# Side-chain replacements in a minibinder against a Hymenobacter Uma2 family endonuclease

The target is a Uma2 family endonuclease from Hymenobacter.

Target sequence: METLAPEISDYEFERGKPMPSFNHSAIQLNIGFELKTRYREQFRFMSEINIAISGRVMVPDIGIFPKMALDMANDSIVAPQLPLTTIEILSPSQALSELISKANGYFQAGVKSCWIVVPEVRGVFLYGTPGNYTFFHHGQTLTDPATGIELPLAPLFE

Starting binder: DTEEAEIILEALDERMRELLKEIAEADDEDDKAELIAILKQLESVINKYVQLIEEEEEEERKQ

Computed backbone of the complex, before any changes:
Amino acid sequence: METLAPEISDYEFERGKPMPSFNHSAIQLNIGFELKTRYREQFRFMSEINIAISGRVMVPDIGIFPKMALDMANDSIVAPQLPLTTIEILSPSQALSELISKANGYFQAGVKSCWIVVPEVRGVFLYGTPGNYTFFHHGQTLTDPATGIELPLAPLFE
Amino acid sequence: DTEEAEIILEALDERMRELLKEIAEADDEDDKAELIAILKQLESVINKYVQLIEEEEEEERKQ
């Protein structure tokens, strides 16, 4: 019989984590779809995955992991390894500084790249190191050197 | 100091939210491009203050 304590604890640990919006939810699903369609043989894509960062639990909207088989007999609440890439989608209740701070935390733990998706501009800030980004606009194809992923951005915002 | 930087950061985040709304509402492509250029500048400043706060917090932990 599973308790709710670990899941509730995750939300309580995430100080003031905002609820996803209508647009955020659609964009998150679109990103997952486009990534899996193109790269599911190379990477494992996770949504809402708990990541252990410097004694805290943080939850990116999407995590990109090396391809691995799921272990149905030995599941875990917190990811057993770090993602290569985290993706955060800015929602109306969040400040950009909060997502930049999350990205810095991911980098400190060893994550290789962080995407901050900004729906209002239909664009992505792709950080390869703290404070250093390439901005990709709606009409462009995002390229992430950390993974070799190339992703046309227009479908993400439809 | 850290407290002052946090106050400034809150103001910058509020300006960013206003700018994002302006971009989402803009109809003219030239207006959008100009606003996006400002967005990039504002992000760079926000990023600078986030880094400043995190560096100060790291220094305090070493003491």
């Amino acid at each position: 019989m599973e308790t709710l304590a670990p899941e509730i604890s995750d939300y309580e640990f995430e100080r003031g984590k905002p609820m996803p919006s209508f647009n955020h939810s659609a964009i998150q699903l679109n990103i997952g779809f486009e990534l899996k369609t193109r790269y599911r043989e190379q990477f494992r894509f996770m949504s809402e995955i708990n990541i252990a960062i410097s004694g805290r639990v943080m939850v990116p909207d999407i995590g990109i992991f090396p391809k691995m088989a799921l272990d149905m007999a030995n599941d875990s609440i917190v990811a057993p390894q770090l993602p290569l890439t985290t993706i955060e989608i800015l929602s109306p209740s969040q400040a950009l500084s909060e997502l930049i701070s999350k990205a810095n935390g991911y980098f400190q733990a060893g994550v290789k790249s962080c995407w901050i998706v900004v729906p209002e501009v239909r664009g992505v800030f792709l950080y390869g190191t703290p404070g250093n980004y390439t901005f990709f606009h709606h009409g462009q194809t995002l390229t992430d050197p950390a993974t070799g992923i190339e992703l046309p951005l227009a479908p993400l915002f439809e | 100091d850290t407290e002052e930087a946090e106050i400034i950061l809150e103001a910058l985040d509020e300006r960013m939210r206003e700018l994002l709304k302006e971009i989402a509402e803009a109809d003219d492509e030239d207006d959008k491009a100009e606003l996006i250029a400002i967005l990039k500048q504002l992000e760079s400043v926000i990023n600078k203050y986030v880094q400043l706060i995190e560096e100060e917090e790291e220094e305090e932990r070493k003491q």

All structures and outcomes here are computed predictions, not experimental measurements.

## Step 1: L to Q at position 20

Taken alone, this replacement is predicted to leave binding far weaker than in the starting design, our baseline. The binder's L20, in helix 1, rests against the target's V118 and E120, whereas the Q20 variant has no reliable placement on the target. A likely reason is that a polar amide is costly to bury where leucine fits. The baseline stays.

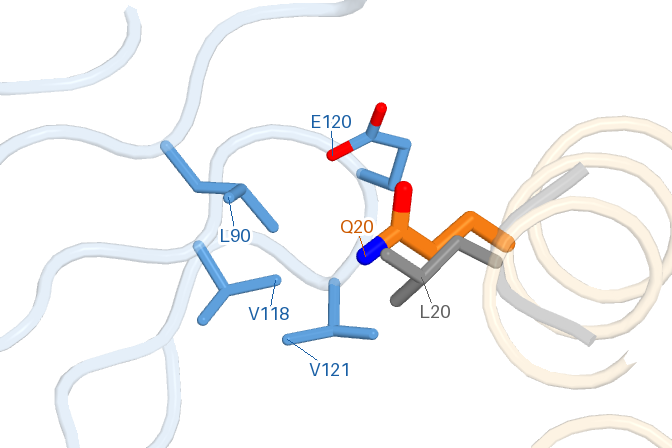
L to Q at position 20, overlaid on the earlier pose, with the old side chain gray, the new one orange and target residues L90, V118, E120 and V121 blue. Only one of the repeated predictions is pictured each time, with dashes for its possible hydrogen bonds; the description keeps to bonds found in a majority of the models.

## Step 2: A to H at position 24 and E to D at position 43

Under these replacements, predicted binding is far worse, so neither is kept. The binder's A24 sits against target E120, which the bulkier H24 only grazes. D43 retains the contacts of E43 with target L96, F125 and Y133, and its hydrogen bond to Y127. Elsewhere, binder N47 and the K40 backbone gain hydrogen bonds, while I36 leaves target F135. These mixed changes don't pin the loss on either replacement.

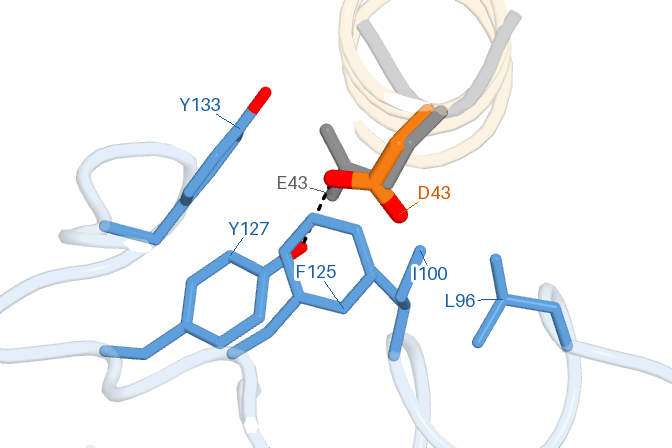
E to D at position 43, with target L96, I100, F125, Y127 and Y133.

## Step 3: D to L at position 13 and N to Q at position 47

This variant is expected to bind far worse and is dropped. The binder's D13 touches target A95 and hydrogen-bonds to the backbone and side chain of S97, while binder N47 only skims target I100, Y127 and G131. The variant has no dependable pose. Leucine's side chain cannot form hydrogen bonds, which makes it the likelier cause, though Q47 may contribute.

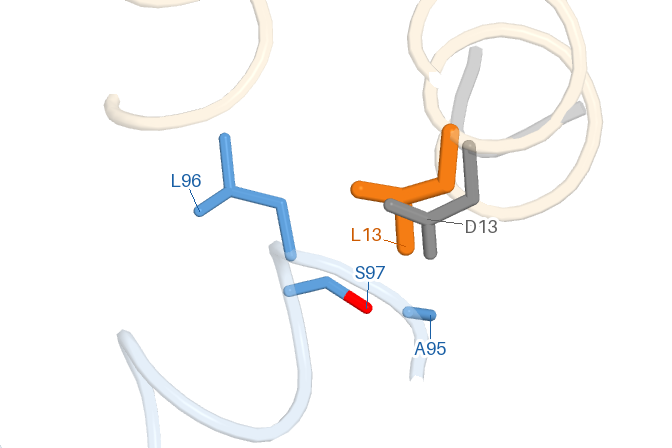
D to L at position 13, overlaid on the earlier pose, with target A95, L96 and S97.

## Step 4: L to N at position 9

Introducing asparagine here is predicted to lower binding sharply. The binder's L9 lies against target S97, and N9 hardly reaches it. Serine is polar, but this part of the target seems to prefer a nonpolar cover, perhaps because that shelters the hydrogen bonds from binder D13. L9 stays.

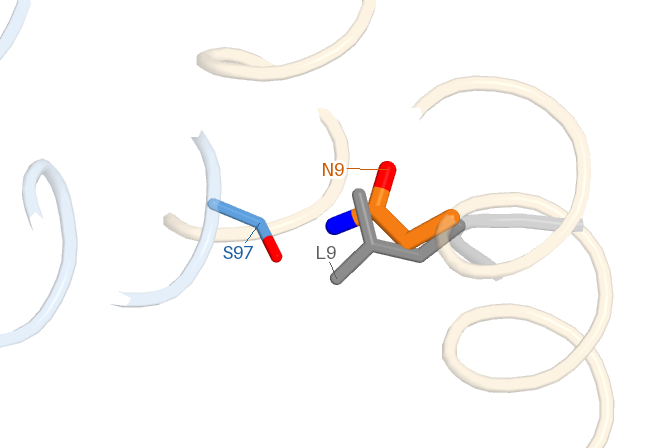
L to N at position 9, with target S97.

## Step 5: I to A at position 7 and R to K at position 17

This pair makes predicted binding stronger, and both replacements enter the baseline. Binder position 7 has no lasting target contact before or after. The binder's R17 hydrogen-bonds to the backbone of target S91 and Q94, leans on P92 and forms a salt bridge with E120, whereas K17 merely brushes P92, Q94 and A95.

The contacts don't explain the gain. Arginine's interactions may not repay the cost of immobilizing and dehydrating it, or alanine may favor the helix, but the effects can't be separated.

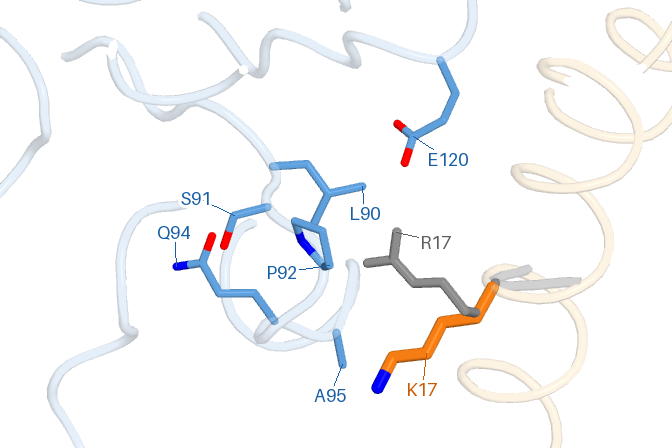
R to K at position 17, with target S91, P92, Q94, A95 and E120.

## Step 6: I to T at position 23

On its own, the T23 variant is predicted to bind about as tightly as the baseline. Both side chains touch target V121, and the variant adds a contact from binder K40 to target F125 and a hydrogen bond from binder Q51 to target N104. Threonine shares isoleucine's beta branching, which may be enough here. With no clear gain, I23 stays.

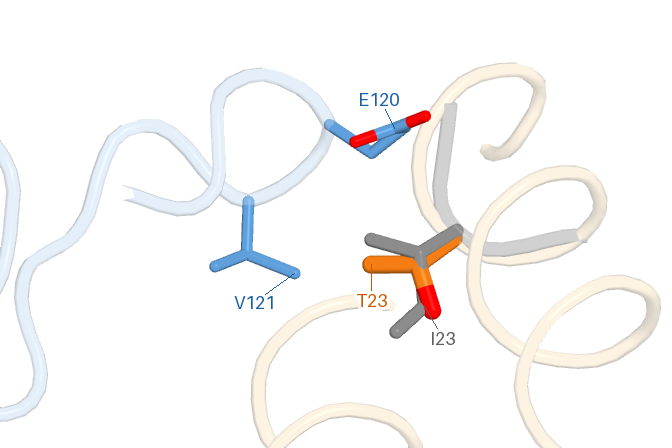
I to T at position 23, with target E120 and V121.

## Step 7: I to M at position 23 and E to V at position 54

With these replacements, modelled binding is far worse, and the baseline stands. Binder I23 normally meets target V121, and E54 hydrogen-bonds to target S101 and N104, but no convincing complex emerges for the variant. Valine cannot supply those hydrogen bonds, which plausibly matters, although the longer, unbranched M23 could also be responsible.

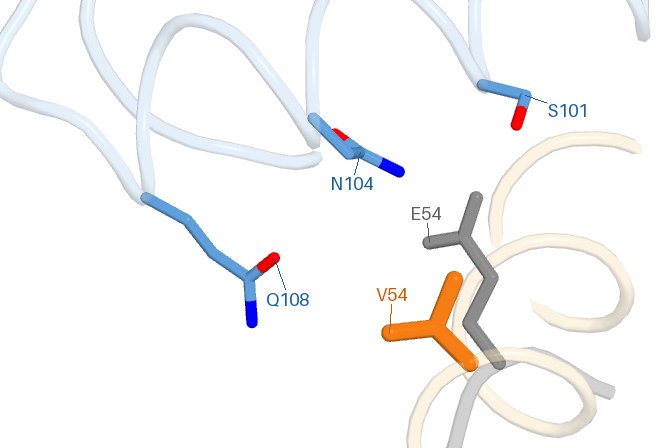
E to V at position 54, with target S101, N104 and Q108.

## Step 8: K to L at position 17

The L17 variant is predicted to bind worse, so K17 stays. Lysine's glancing contact with the target loop at P92, Q94 and A95 gives way to no persistent contact at all. Leucine may be too short, and it also removes a positive charge that could complement target E120.

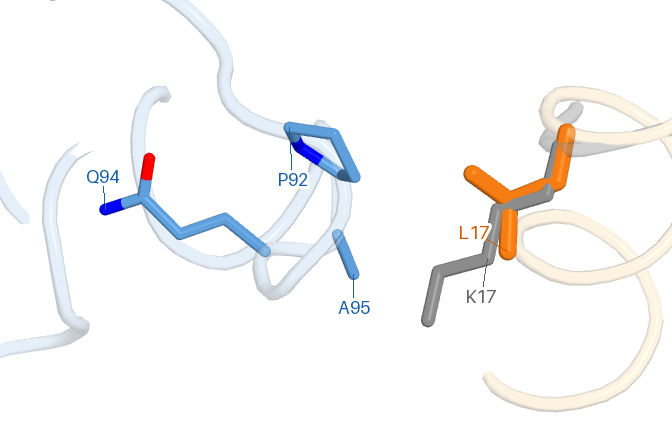
K to L at position 17, with target P92, Q94 and A95.

## Step 9: I to L at position 46

Introducing leucine at this helix 2 position is expected to lower binding. The binder's I46 and L46 both sit against target S97, so the contacts offer no explanation. Since the two are isomers, the exact shape of the side chain probably matters. I46 is retained.

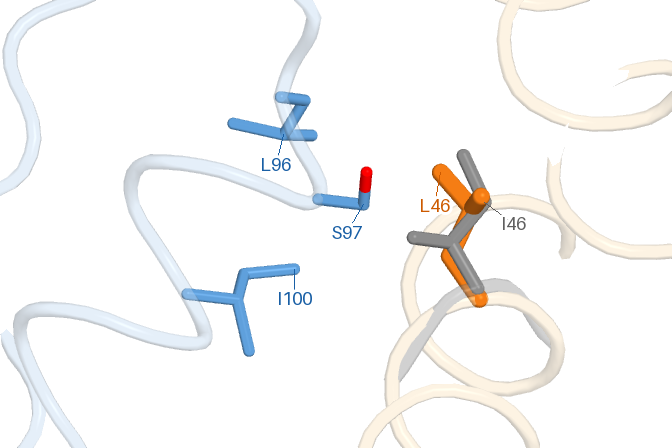
I to L at position 46, with target L96, S97 and I100.

## Step 10: L to N at position 20

Asparagine here makes computed binding far weaker and is not kept. Where binder L20 meets target V118 and E120, the N20 variant finds no well-defined binding mode. Glutamine does similarly badly in step 1, so the trouble seems to be the loss of a well-fitting hydrophobic group more than the length of the amide.

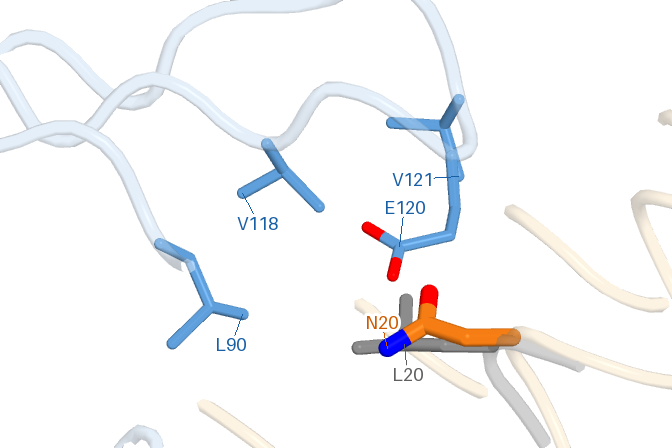
L to N at position 20, overlaid on the earlier pose, with target L90, V118, E120 and V121.

## Step 11: L to H at position 20 and I to L at position 36

Taken together, these replacements are predicted to weaken binding greatly, and both are discarded. The baseline's L20 contacts target V118 and E120, and its I36 contacts target F135. The variant's placement is too uncertain to assign new contacts. A polar ring may be a poor substitute for L20, but altered branching at position 36 could contribute.

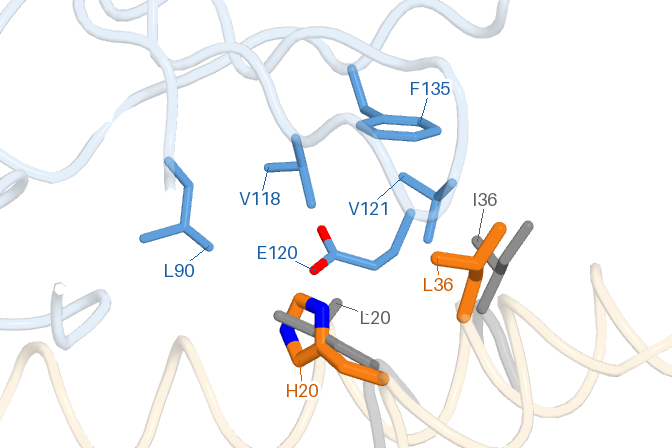
L to H at position 20 and I to L at position 36, overlaid on the earlier pose, with target V118, E120, V121 and F135.

## Step 12: M to L at position 16 and L to Y at position 20

Under this pair, expected binding is far worse, leaving the baseline unchanged. Binder M16 lies against target L96, one helical turn from where L20 meets target V118 and E120. The variant has no trustworthy pose. Tyrosine may be too bulky, or L16 may lack methionine's reach and flexibility.

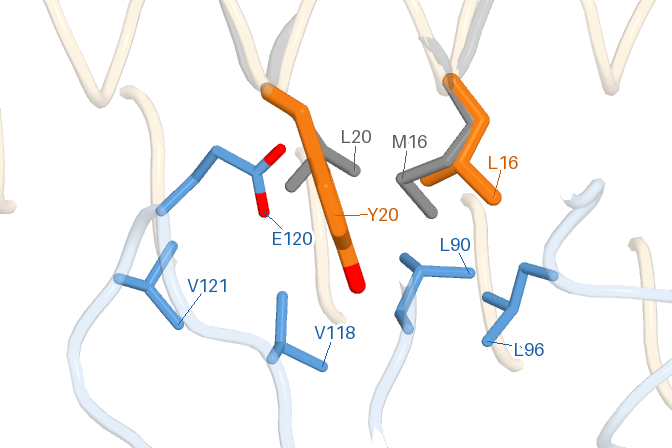
L to Y at position 20 and M to L at position 16, overlaid on the earlier pose, with target L90, L96, V118 and E120.

## Step 13: L to K at position 9 and L to F at position 20

This variant binds far worse in the prediction and is set aside. The binder's L9 covers target S97 and its L20 meets target V118 and E120; with both replaced, it cannot be placed reliably. Phenylalanine is hydrophobic but may have an unsuitable shape. However, step 4 shows that position 9 is sensitive too, so lysine alone might account for the loss.

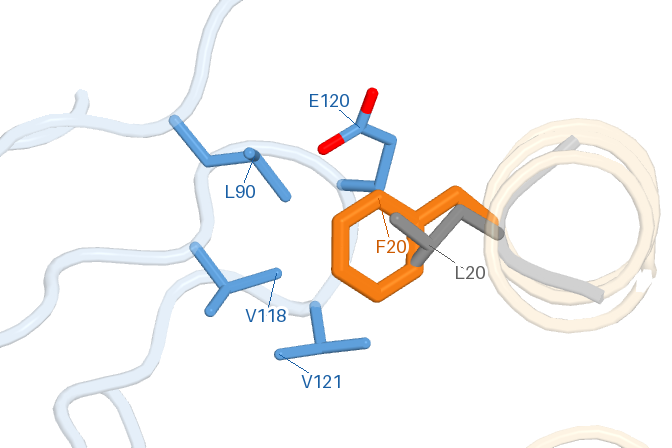
L to F at position 20, overlaid on the earlier pose, with target L90, V118, E120 and V121.

## Step 14: E to F at position 43

Introducing phenylalanine is predicted to raise binding, and F43 joins the baseline. The binder's E43 places a carboxylate among target L96, I100, F125 and Y133, with a hydrogen bond to Y127. F43 keeps those neighbors and lies against Y127 instead. This largely hydrophobic, aromatic patch probably suits a ring better than a charge that must shed water.

Binder N47 now hydrogen-bonds to target Y127 and touches both Y127 and Y133, so the tyrosine still has a polar partner. The gain comes despite binder L20 losing contact with target V118.

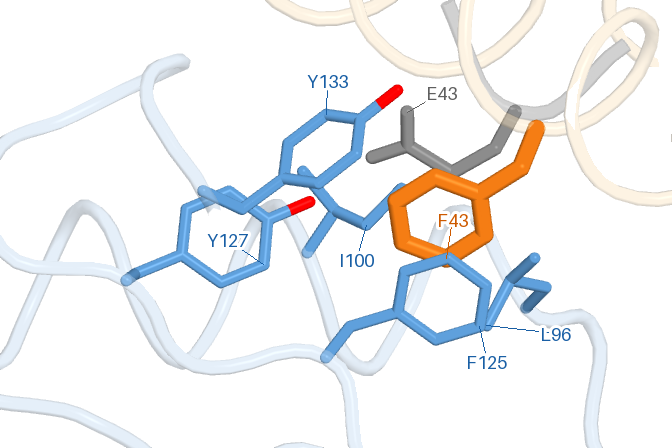
E to F at position 43, with target L96, I100, F125, Y127 and Y133.

## Step 15: K to R at position 21

This replacement makes no appreciable difference to predicted binding. Neither K21 nor R21 on the binder keeps in contact with the target, and the charge is conserved, which fits a neutral result. K21 stays.

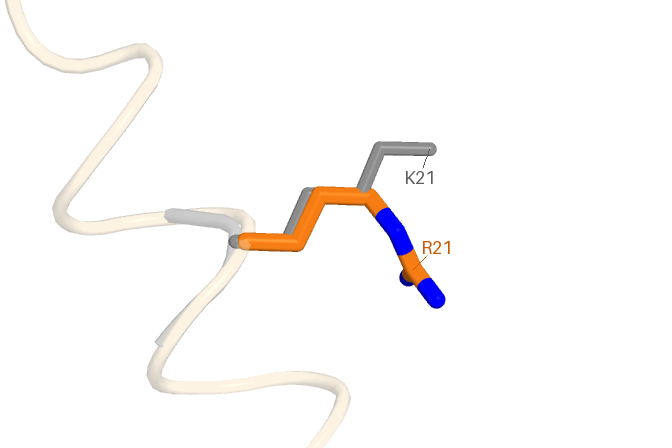
K to R at position 21, with no target residue close enough to draw.

## Step 16: K to Q at position 32

By itself, the Q32 variant is expected to bind about as tightly as the baseline. This helix 2 position has no sustained target contact with either side chain. Binder L20 regains its contact with target V118 without evident benefit, and K32 stays.

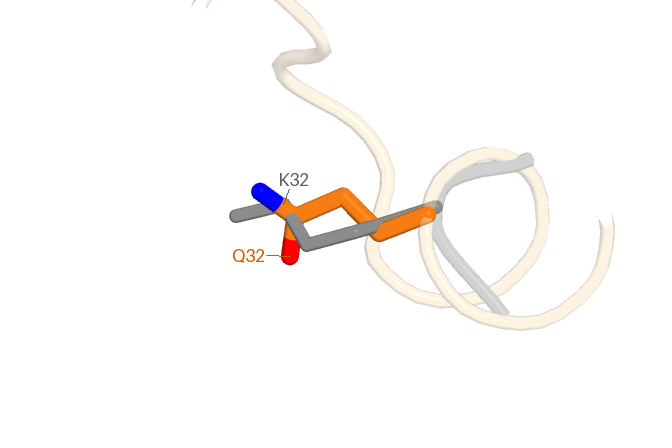
K to Q at position 32, with no target residue near enough to show.

## Step 17: I to K at position 23 and I to F at position 46

With this pair, computed binding is far worse, so neither is carried forward. Binder K23 still touches target V121, and F46 extends beyond target S97 to L96 and I100. Other contacts appear, including a hydrogen bond from binder D13 to the target's L96 backbone. However, binder L9, L39 and N47 lose target S97, F125 and Y133, respectively. The larger ring may shift the helices, or lysine's charge may be unwelcome beside a valine.

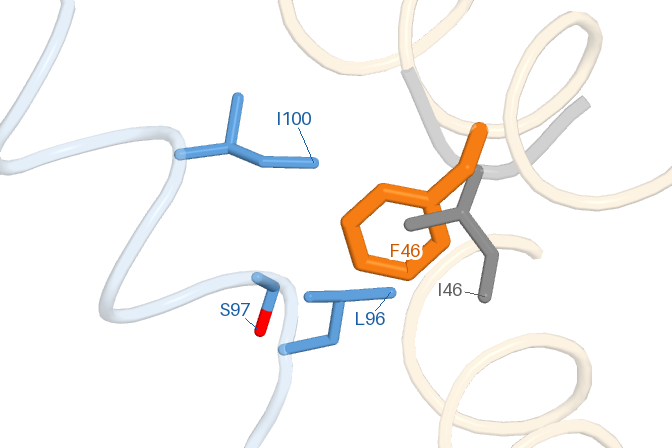
I to F at position 46, with target L96, S97 and I100.

## Step 18: L to M at position 20 and I to H at position 46

This variant is predicted to bind far worse and is dropped. Binder M20 adds target L90 and V118 to the E120 contact, and H46 adds target L96 and I100 to S97. Meanwhile, binder I36 and L39 both leave target V121. As in step 17, a ring at position 46 may disturb the fit despite touching more of the target, though methionine's role is unresolved.

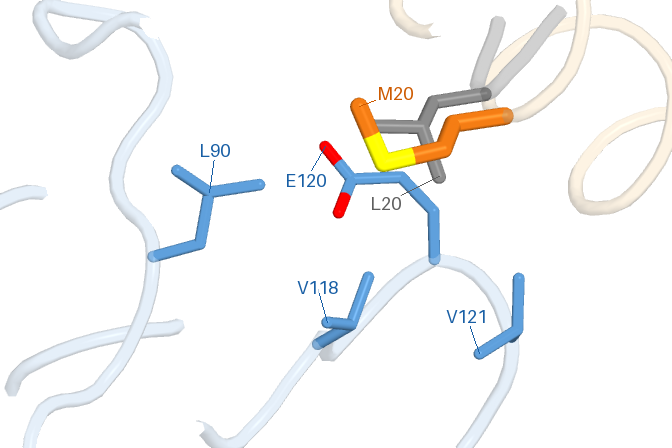
L to M at position 20, with target L90, V118, E120 and V121.

## The final design

The best design comes from step 14 and is predicted to bind far better than the start, with a confidently modelled interface. It carries I to A at position 7, R to K at position 17 and E to F at position 43.

Final binder: DTEEAEAILEALDERMKELLKEIAEADDEDDKAELIAILKQLFSVINKYVQLIEEEEEEERKQ

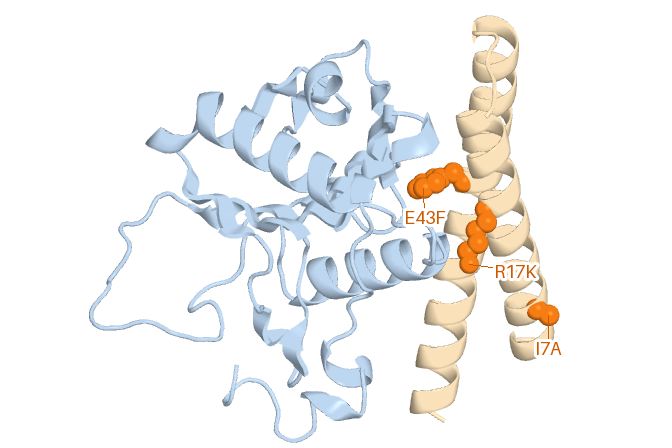
The whole final complex, with the target pale blue, the binder pale orange and side chains that differ from the start as orange spheres.

## What this target wants from a binder

The predictions favor phenylalanine at binder position 43, against target L96, I100, F125, Y127 and Y133, with binder N47 supplying the hydrogen bond to Y127. They also favor well-fitted aliphatic side chains: L20 by target E120, and L9 and I46 over target S97. Binder M16, I23, I36, L39 and V50 extend this nonpolar face, with threonine tolerated at position 23.

The polar contacts that appear worth keeping are binder D13 with target S97, and binder E54 with target S101 and N104, though the evidence comes from paired replacements. At position 17, lysine is favored over leucine and, together with A7, over the original arginine and I7.

The predictions argue against amides at positions 9 and 20 and leucine at position 46. Rings at positions 20 and 46 also look unfavorable, although they appear only in pairs. The replacements at positions 21 and 32, which lack lasting target contacts, change little, and extra contacts alone are no assurance of better predicted binding.